# Fitting a nanobody to the helical face of a MYND-type domain-containing protein

The surface this nanobody covers is mostly helical, with exposed hydrophobic side chains among polar and charged ones. It belongs to a MYND-type domain-containing protein from Auriculariales sp. MPI-PUGE-AT-0066. Every structure here, and every verdict on whether a swap helps, hurts or preserves binding, is computed rather than measured.

Target sequence: MSLSSRPDTMLFTLIEQFEELYMCGGPSCLRRAEELEKPLRKCQRCRLLRYCSTDCQLEGWNWQQSPHKITCKMIPRFTAILGNVNETHGHIDNVSERIYRAVEDAGVSWHDGDLVATALSKLIFLREAIERT

Starting nanobody: QVQLVESGGGLVQAGGSLRLSCAASESSVSTGEMGWFRQAPGPEREFVATISWYGDSTYYRNSVKGRFTISRDNAKNTVYLQMNNMKPEDTAVYYCAAYGGDEKNPGKFKFYWGQGTQVTVSS

A model of the two together, with the target as the first chain:
């Protein structure tokens, strides 16, 4: 099942859950800021991915299966939509409808949404393996 | 209730092949990432391979790249791990895992784990 069949919650839930982890986006690192005892640098373009070092950032940028260099420019379009929906306190109870409409109004590709979701979910998945050990 | 059921483990000689399967009991599980981890004798469980529901994007541990292939059958909610040219160091309990839809909290993701299946590679 792709995000195109359920655009209202999946990607934006992944974005929120990824933010909550507050972890290095280097696929060989994935450590949280508290485990490293130092702050992480946020990517200035996407403002979502964070890195503990330039080496981790380069690894994430060129990560063969889900390179940040592909998704980096896509992410801000989706996070802007999420921020806009959250900031409007209208009486509309159907958040799903608002998200769907905002994505269509912005002309953002749901295929790009699938790529972003893939990148984030893989990092979250890999991180979970570390926590289970 | 979501369950992951592994099958296909067993004993194989070095250089041989095995195919693991992992079936999800609900389609909600297959809305994200699925994959395999393994645990040899010792404390550490290690990543083996993942595949995304979104466009069949795969990722492998370096030591299995070129020998193992992960795939999925969306109609069956099943993920497969084809393990070729197996080596004694591949001996482990293999666990299926999924990061998929949470039936108790719609619109949220959670992790699901199988019970594990033993794979033993004899020399």
């Amino acid at each position: 099942m792709s995000l195109s069949s359920r655009p209202d919650t999946m990607l934006f839930t992944l974005i929120e859950q990824f933010e909550e982890l507050y972890m290095c986006g280097g696929p060989s690192c994935l450590r949280r800021a508290e485990e490293l005892e130092k702050p992480l640098r946020k990517c200035q373009r996407c403002r979502l991915l964070r890195y503990c070092s330039t080496d981790c950032q380069l690894e994430g940028w060129n990560w063969q299966q889900s390179p940040h260099k592909i998704t980096c420019k896509m992410i801000p379009r989706f996070t802007a939509i999420l921020g806009n929906v959250n900031e409007t306190h209208g009486h509309i109870d159907n958040v799903s409808e608002r998200i769907y409409r905002a994505v269509e109004d912005a002309g953002v590709s749901w295929h790009d949404g699938d790529l972003v979701a893939t990148a984030l979910s893989k990092l979250i998945f890999l991180r979970e393996a570390i926590e289970r050990t | 209730q979501v369950q992951l059921v592994e099958s296909g483990g067993g004993l194989v000689q070095a250089g041989g092949s095995l195919r693991l399967s992992c079936a999800a009991s609900e389609s909600s599980v297959s809305t994200g990432e699925m994959g395999w981890f393994r645990q040899a004798p010792g404390p550490e469980r290690e990543f083996v391979a993942t595949i995304s529901w979104y466009g069949d994007s795969t990722y492998y541990r370096n030591s299995v790249k070129g020998r193992f292939t992960i795939s999925r059958d969306n109609a069956k909610n099943t993920v497969y791990l084809q393990m070729n040219n197996m080596k004694p160091e591949d001996t482990a309990v293999y666990y299926c895992a999924a990061y998929g839809g949470d039936e108790k909290n719609p619109g949220k993701f959670k992790f699901y784990w199988g019970q594990g299946t033993q794979v033993t590679v004899s020399s």

Numbering runs sequentially along each chain and follows no antibody scheme. Each step applies swaps to the working design, the best binder so far.

## CDR3 and its neighbouring loops

Step 1 is Y99Q. In CDR3, Tyr99 lies against the target's Leu14 and Ile124 and hydrogen-bonds to Gln17. The variant is predicted to underperform the working design. Its placement is uncertain, but glutamine plausibly keeps the polarity while giving up a useful ring.

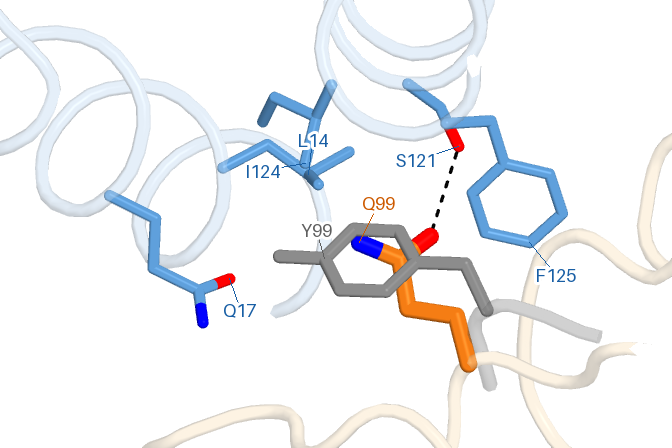
Y99Q is shown near target Leu14, Gln17 and Ile124, with the old side chain gray, the new one orange and target residues blue. Here and below, any dashes link polar atoms that lie close in one sampled model; some don't hold up in repeat predictions, and the text doesn't count them.

Step 2 is G107L+F111Y, both in CDR3. Gly107 makes a backbone hydrogen bond to target Thr13, and Phe111 rests on target Ile124, Phe125 and Glu128. This form is expected to perform far worse than the working design. No reliable pose emerges, and either lost glycine flexibility or the added hydroxyl could be responsible.

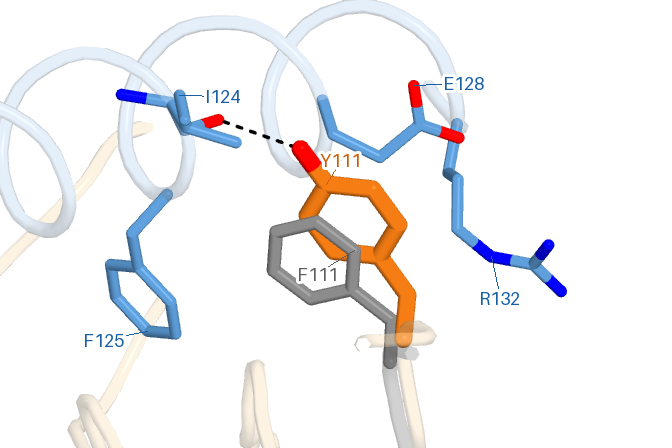
F111Y is shown with target Ile124, Phe125, Glu128 and Arg132.

Step 3, Y54A+G107Y, changes the same glycine along with CDR2's Tyr54, which touches target Asp114 and Ala117. Computed affinity is about level with the working design, which stays unchanged. Tyr107 keeps the backbone bond and reaches target Ser96, while Ala54 has no steady partner. Binder Trp53 gains target Arg6 and Pro7, and binder Glu33 loses its bond to target Ser121. Gains and losses may cancel.

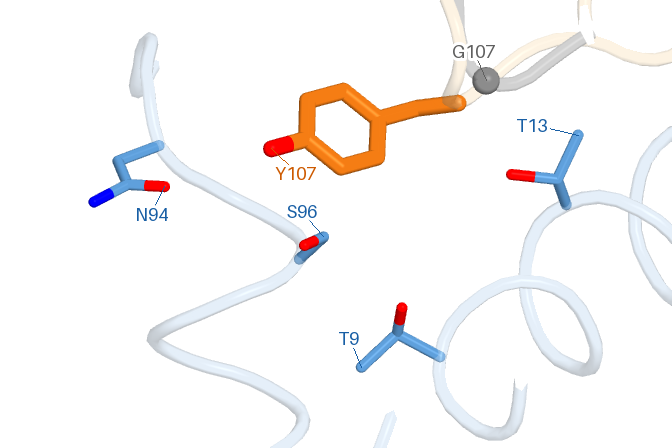
G107Y appears beside target Thr13 and Ser96.

Step 4, Y99E+F111V, replaces both CDR3 rings that contact target Ile124. The predicted outlook for binding is negative. The complex cannot be modelled with confidence, though smaller side chains would presumably cover less of this hydrophobic patch.

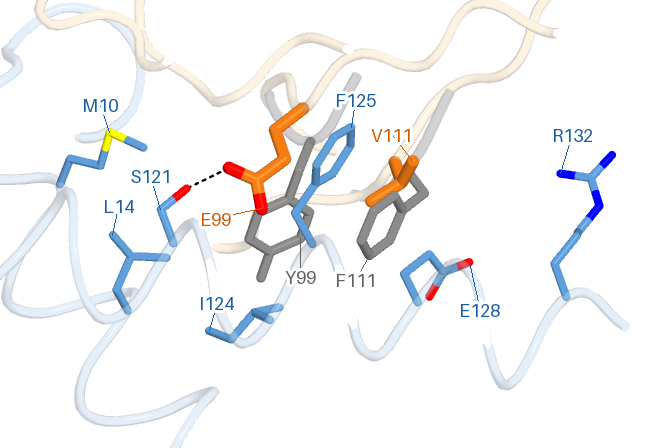
Y99E+F111V is drawn with target Leu14, Ile124, Phe125 and Glu128.

## Along the target's C-terminal helix

Step 5 is E33D in CDR1. Glu33 hydrogen-bonds to target Ser121, forms a salt bridge with Lys122 and leans on Phe125. After the swap, predicted affinity is far lower. There is no dependable pose, but aspartate keeps the charge and is one carbon shorter, which suggests that reach matters.

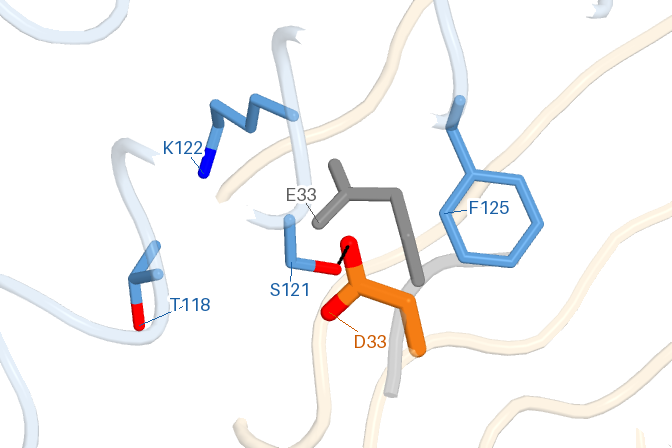
E33D is shown with target Ser121, Lys122 and Phe125.

Step 6, Y54Q, replaces the CDR2 ring lying on target Asp114 and Ala117. The variant is predicted to roughly match the working design and is not kept. Gln54 only grazes Asp114, so the ring seems to contribute little at this stage.

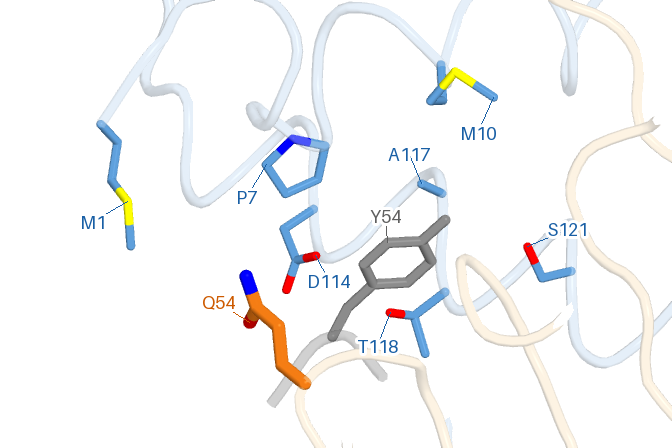
Y54Q appears near target Asp114 and Ala117.

Step 7 is A98I+F111R in CDR3. Ala98 brushes target Phe125, against which Phe111 also sits. This form is expected to perform far worse than the working design. Its pose is unresolved; isoleucine may crowd the site, or arginine may bring charge onto a nonpolar surface.

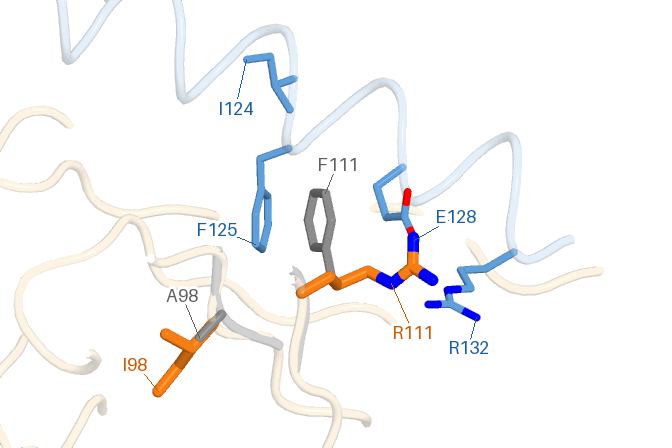
A98I+F111R is laid onto the earlier design's pose beside target Ile124, Phe125 and Glu128.

Step 8, S30D, alters a CDR1 serine with no lasting target contact. Computed affinity declines relative to the working design. No trustworthy pose results, and the contacts do not explain the loss.

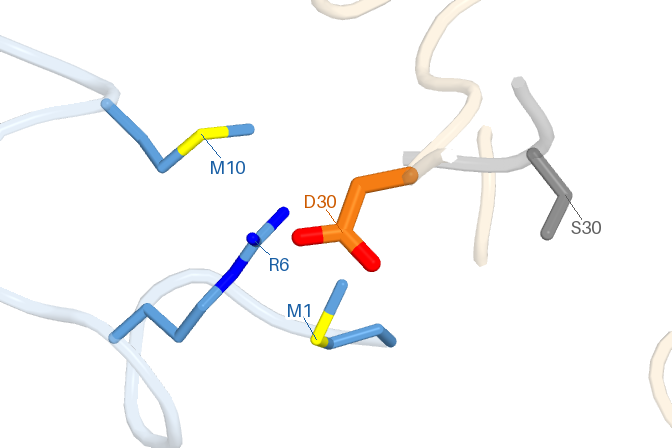
S30D is laid onto the earlier design's pose near target Met1, Arg6 and Met10.

Step 9 is T50L in CDR2, where Thr50 hydrogen-bonds to target Lys122 and touches Phe125. The predicted outlook is positive, and the swap enters the working design. Leu50 nestles against target Lys122, Phe125 and Leu126, and the binder's framework Phe47 also reaches Phe125. Binder Glu33 loses its salt bridge, so fuller hydrophobic packing apparently outweighs some polar bonding to the lysine.

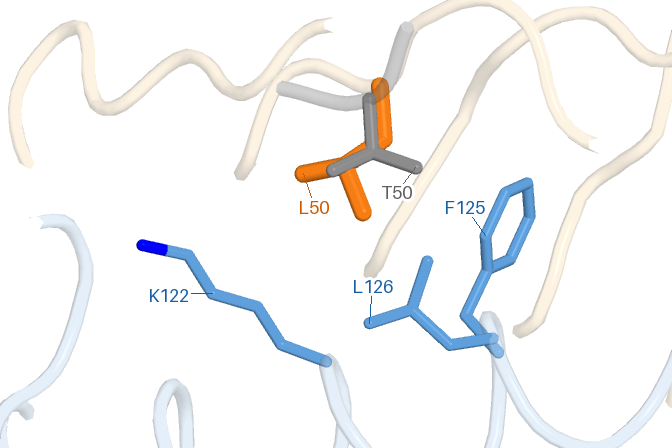
T50L is shown with target Lys122, Phe125 and Leu126.

## Where CDR3 spans the helices

Step 10 is G35K+Y99W. CDR1's Gly35 skims target Phe125, while Tyr99 contacts target Leu14, Gln17, Ser121 and Ile124. After these swaps, predicted affinity is far lower. The binder cannot be placed reliably. Both residues grow, so crowding is plausible, but neither can be singled out.

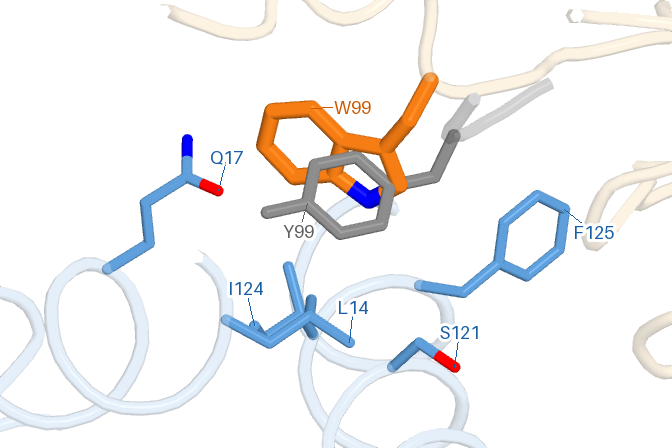
Y99W is laid onto the earlier design's pose among target Leu14, Gln17, Ile124 and Phe125.

Step 11, K108R, changes a CDR3 lysine resting on target Thr13. The variant is predicted to outperform the working design and replaces it. The pose shifts, with Arg108 lying against target Gln17 and forming a salt bridge to Glu20. Binder Ser52 gains a bond to target Asp114, and binder Trp53 meets target Met10, although some contacts with target Lys122 and Leu126 go. Arginine's broad, slightly longer tip may suit this polar patch.

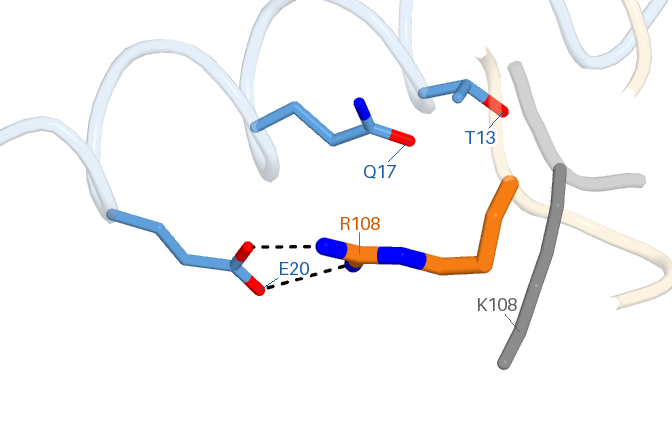
K108R is shown with target Thr13, Gln17 and Glu20, the old binder laid onto the new pose.

Step 12, F111T, changes only the ring covering target Ile124, Phe125 and Glu128. This form is expected to perform far worse than the working design. In a shifted pose, Thr111 touches and hydrogen-bonds to Glu128 but leaves the hydrophobic pair. A polar bond seems a poor substitute for that packing, consistent with the earlier losses involving Phe111.

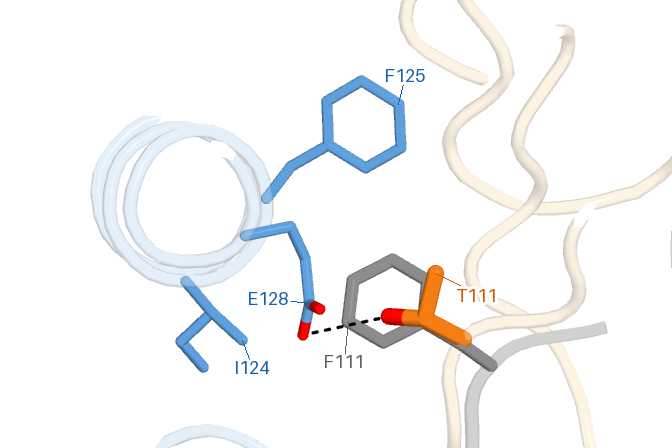
F111T appears with target Ile124, Phe125 and Glu128.

## The CDR1 and CDR2 surface

Step 13 is E33W+Y59F. Glu33 now touches target Leu14 and Phe125 and bonds to Ser121, while CDR2's Tyr59 meets target Trp63, Gln65 and Lys122. Computed affinity improves, and both swaps are carried forward. Trp33 spans target Met10, Leu14, Ser121 and Phe125, and Phe59 adds target Leu126 to the tyrosine's partners. Both plausibly extend hydrophobic coverage, though their shares cannot be separated. Taken with E33D, this suggests that position 33 needs reach more than charge.

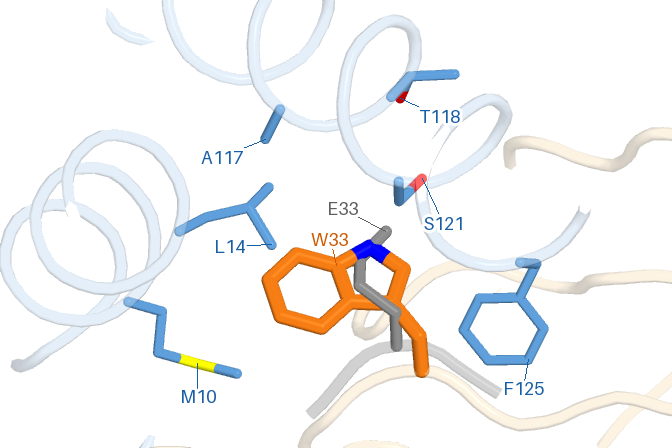
E33W is drawn among target Met10, Leu14, Ser121 and Phe125.

Step 14 is G35D+Y54N. Gly35 still only skims target Phe125, and Tyr54 now rests on target Pro7. The predicted outlook is strongly negative, with no convincing pose. Since position 54 has tolerated other residues, suspicion falls on a charged side chain at 35, although no variant tests that alone.

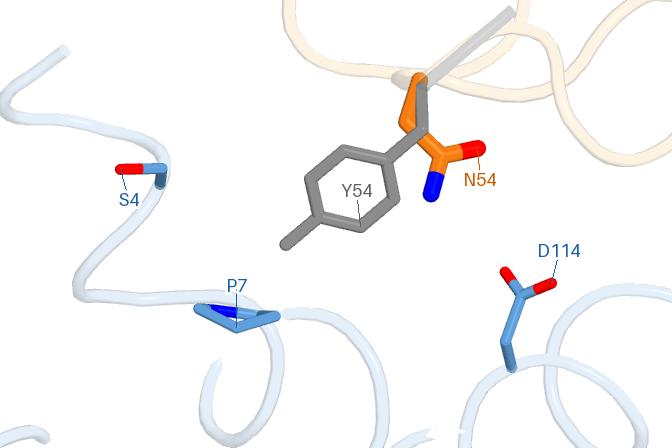
Y54N is laid onto the earlier design's pose near target Ser4, Pro7 and Asp114.

Step 15 is G32F+G55N. CDR1's Gly32 lightly brushes target Met10, and CDR2's Gly55 has no regular partner. After these swaps, predicted affinity is higher, and both join the working design. Asn55 hydrogen-bonds to target Thr118, while Phe32 makes no steady target contact. Binder Tyr54 leaves target Pro7 for Asp114 and the Thr118 backbone, and binder Trp33 bonds to target Ser121. The new bonds may explain the gain, but an indirect effect of Phe32 remains possible.

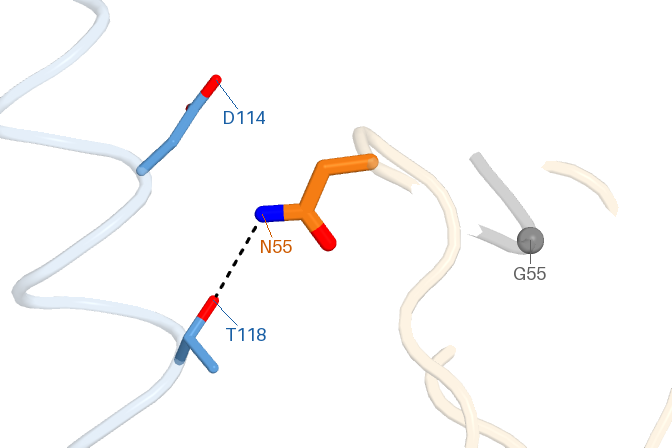
G55N is shown with target Asp114 and Thr118, the old binder laid onto the new pose.

## The polar patch beside CDR3

Step 16, R108N, replaces the arginine that hydrogen-bonds to target Gln17 and pairs with Glu20. The variant is predicted to roughly match the working design, so arginine stays. Asn108 keeps the Gln17 bond without the salt bridge, while binder Asn55 and Tyr99 lose their hydrogen bonds to the target. Reaching Gln17, which the original lysine does not do, may matter more than charge.

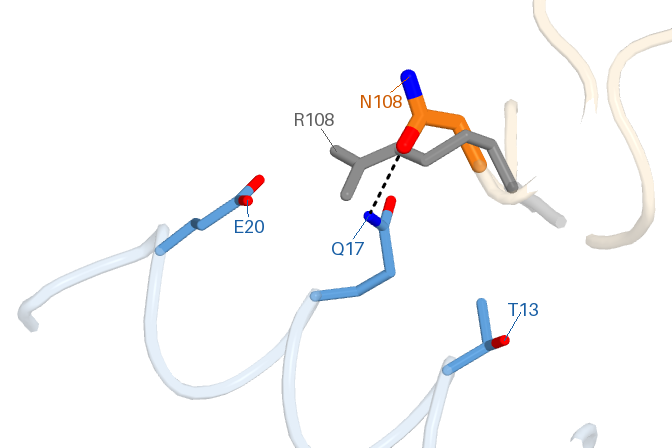
R108N appears beside target Thr13, Gln17 and Glu20.

## The whole interface

The best design overall carries G32F+E33W+T50L+G55N+Y59F+K108R. It is predicted to bind far better than the starting nanobody, and its interface is modelled with confidence.

Final sequence: QVQLVESGGGLVQAGGSLRLSCAASESSVSTFWMGWFRQAPGPEREFVALISWYNDSTFYRNSVKGRFTISRDNAKNTVYLQMNNMKPEDTAVYYCAAYGGDEKNPGRFKFYWGQGTQVTVSS

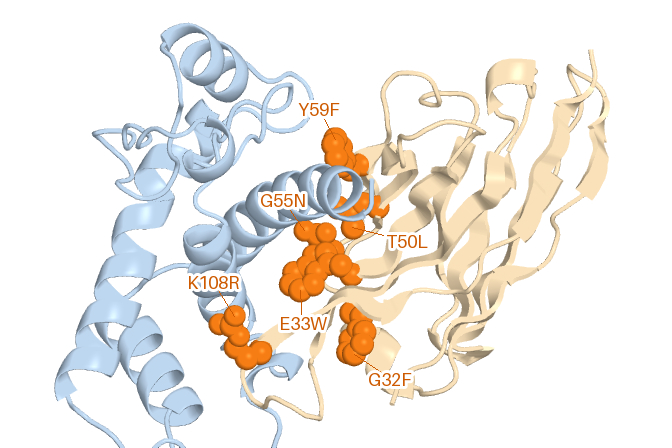
The final complex shows the target in pale blue and the binder in pale orange, with side chains that differ from the start as orange spheres.

The predictions favor broad hydrophobic coverage of the target's Met10, Leu14, Ile124, Phe125 and Leu126. On the binder, that means leucine at 50, tryptophan at 33 together with phenylalanine at 59, and the original Tyr99 and Phe111. Binder Phe109 and framework Phe37, Phe47 and Trp113 also line the interface, though no step tests them.

Around this core, the predictions favor polar partners: arginine or asparagine at binder position 108 for target Gln17, and binder Asn55, introduced alongside Phe32, for target Thr118. Position 54 looks permissive in the starting design, but its tyrosine later bonds to Thr118 too.

The binder changes they disfavor are shortening residue 33, placing aspartate at 30, and replacing Tyr99 or Phe111. Charge at 35 and bulk at 98 also look risky, although each appears only in combination with another swap.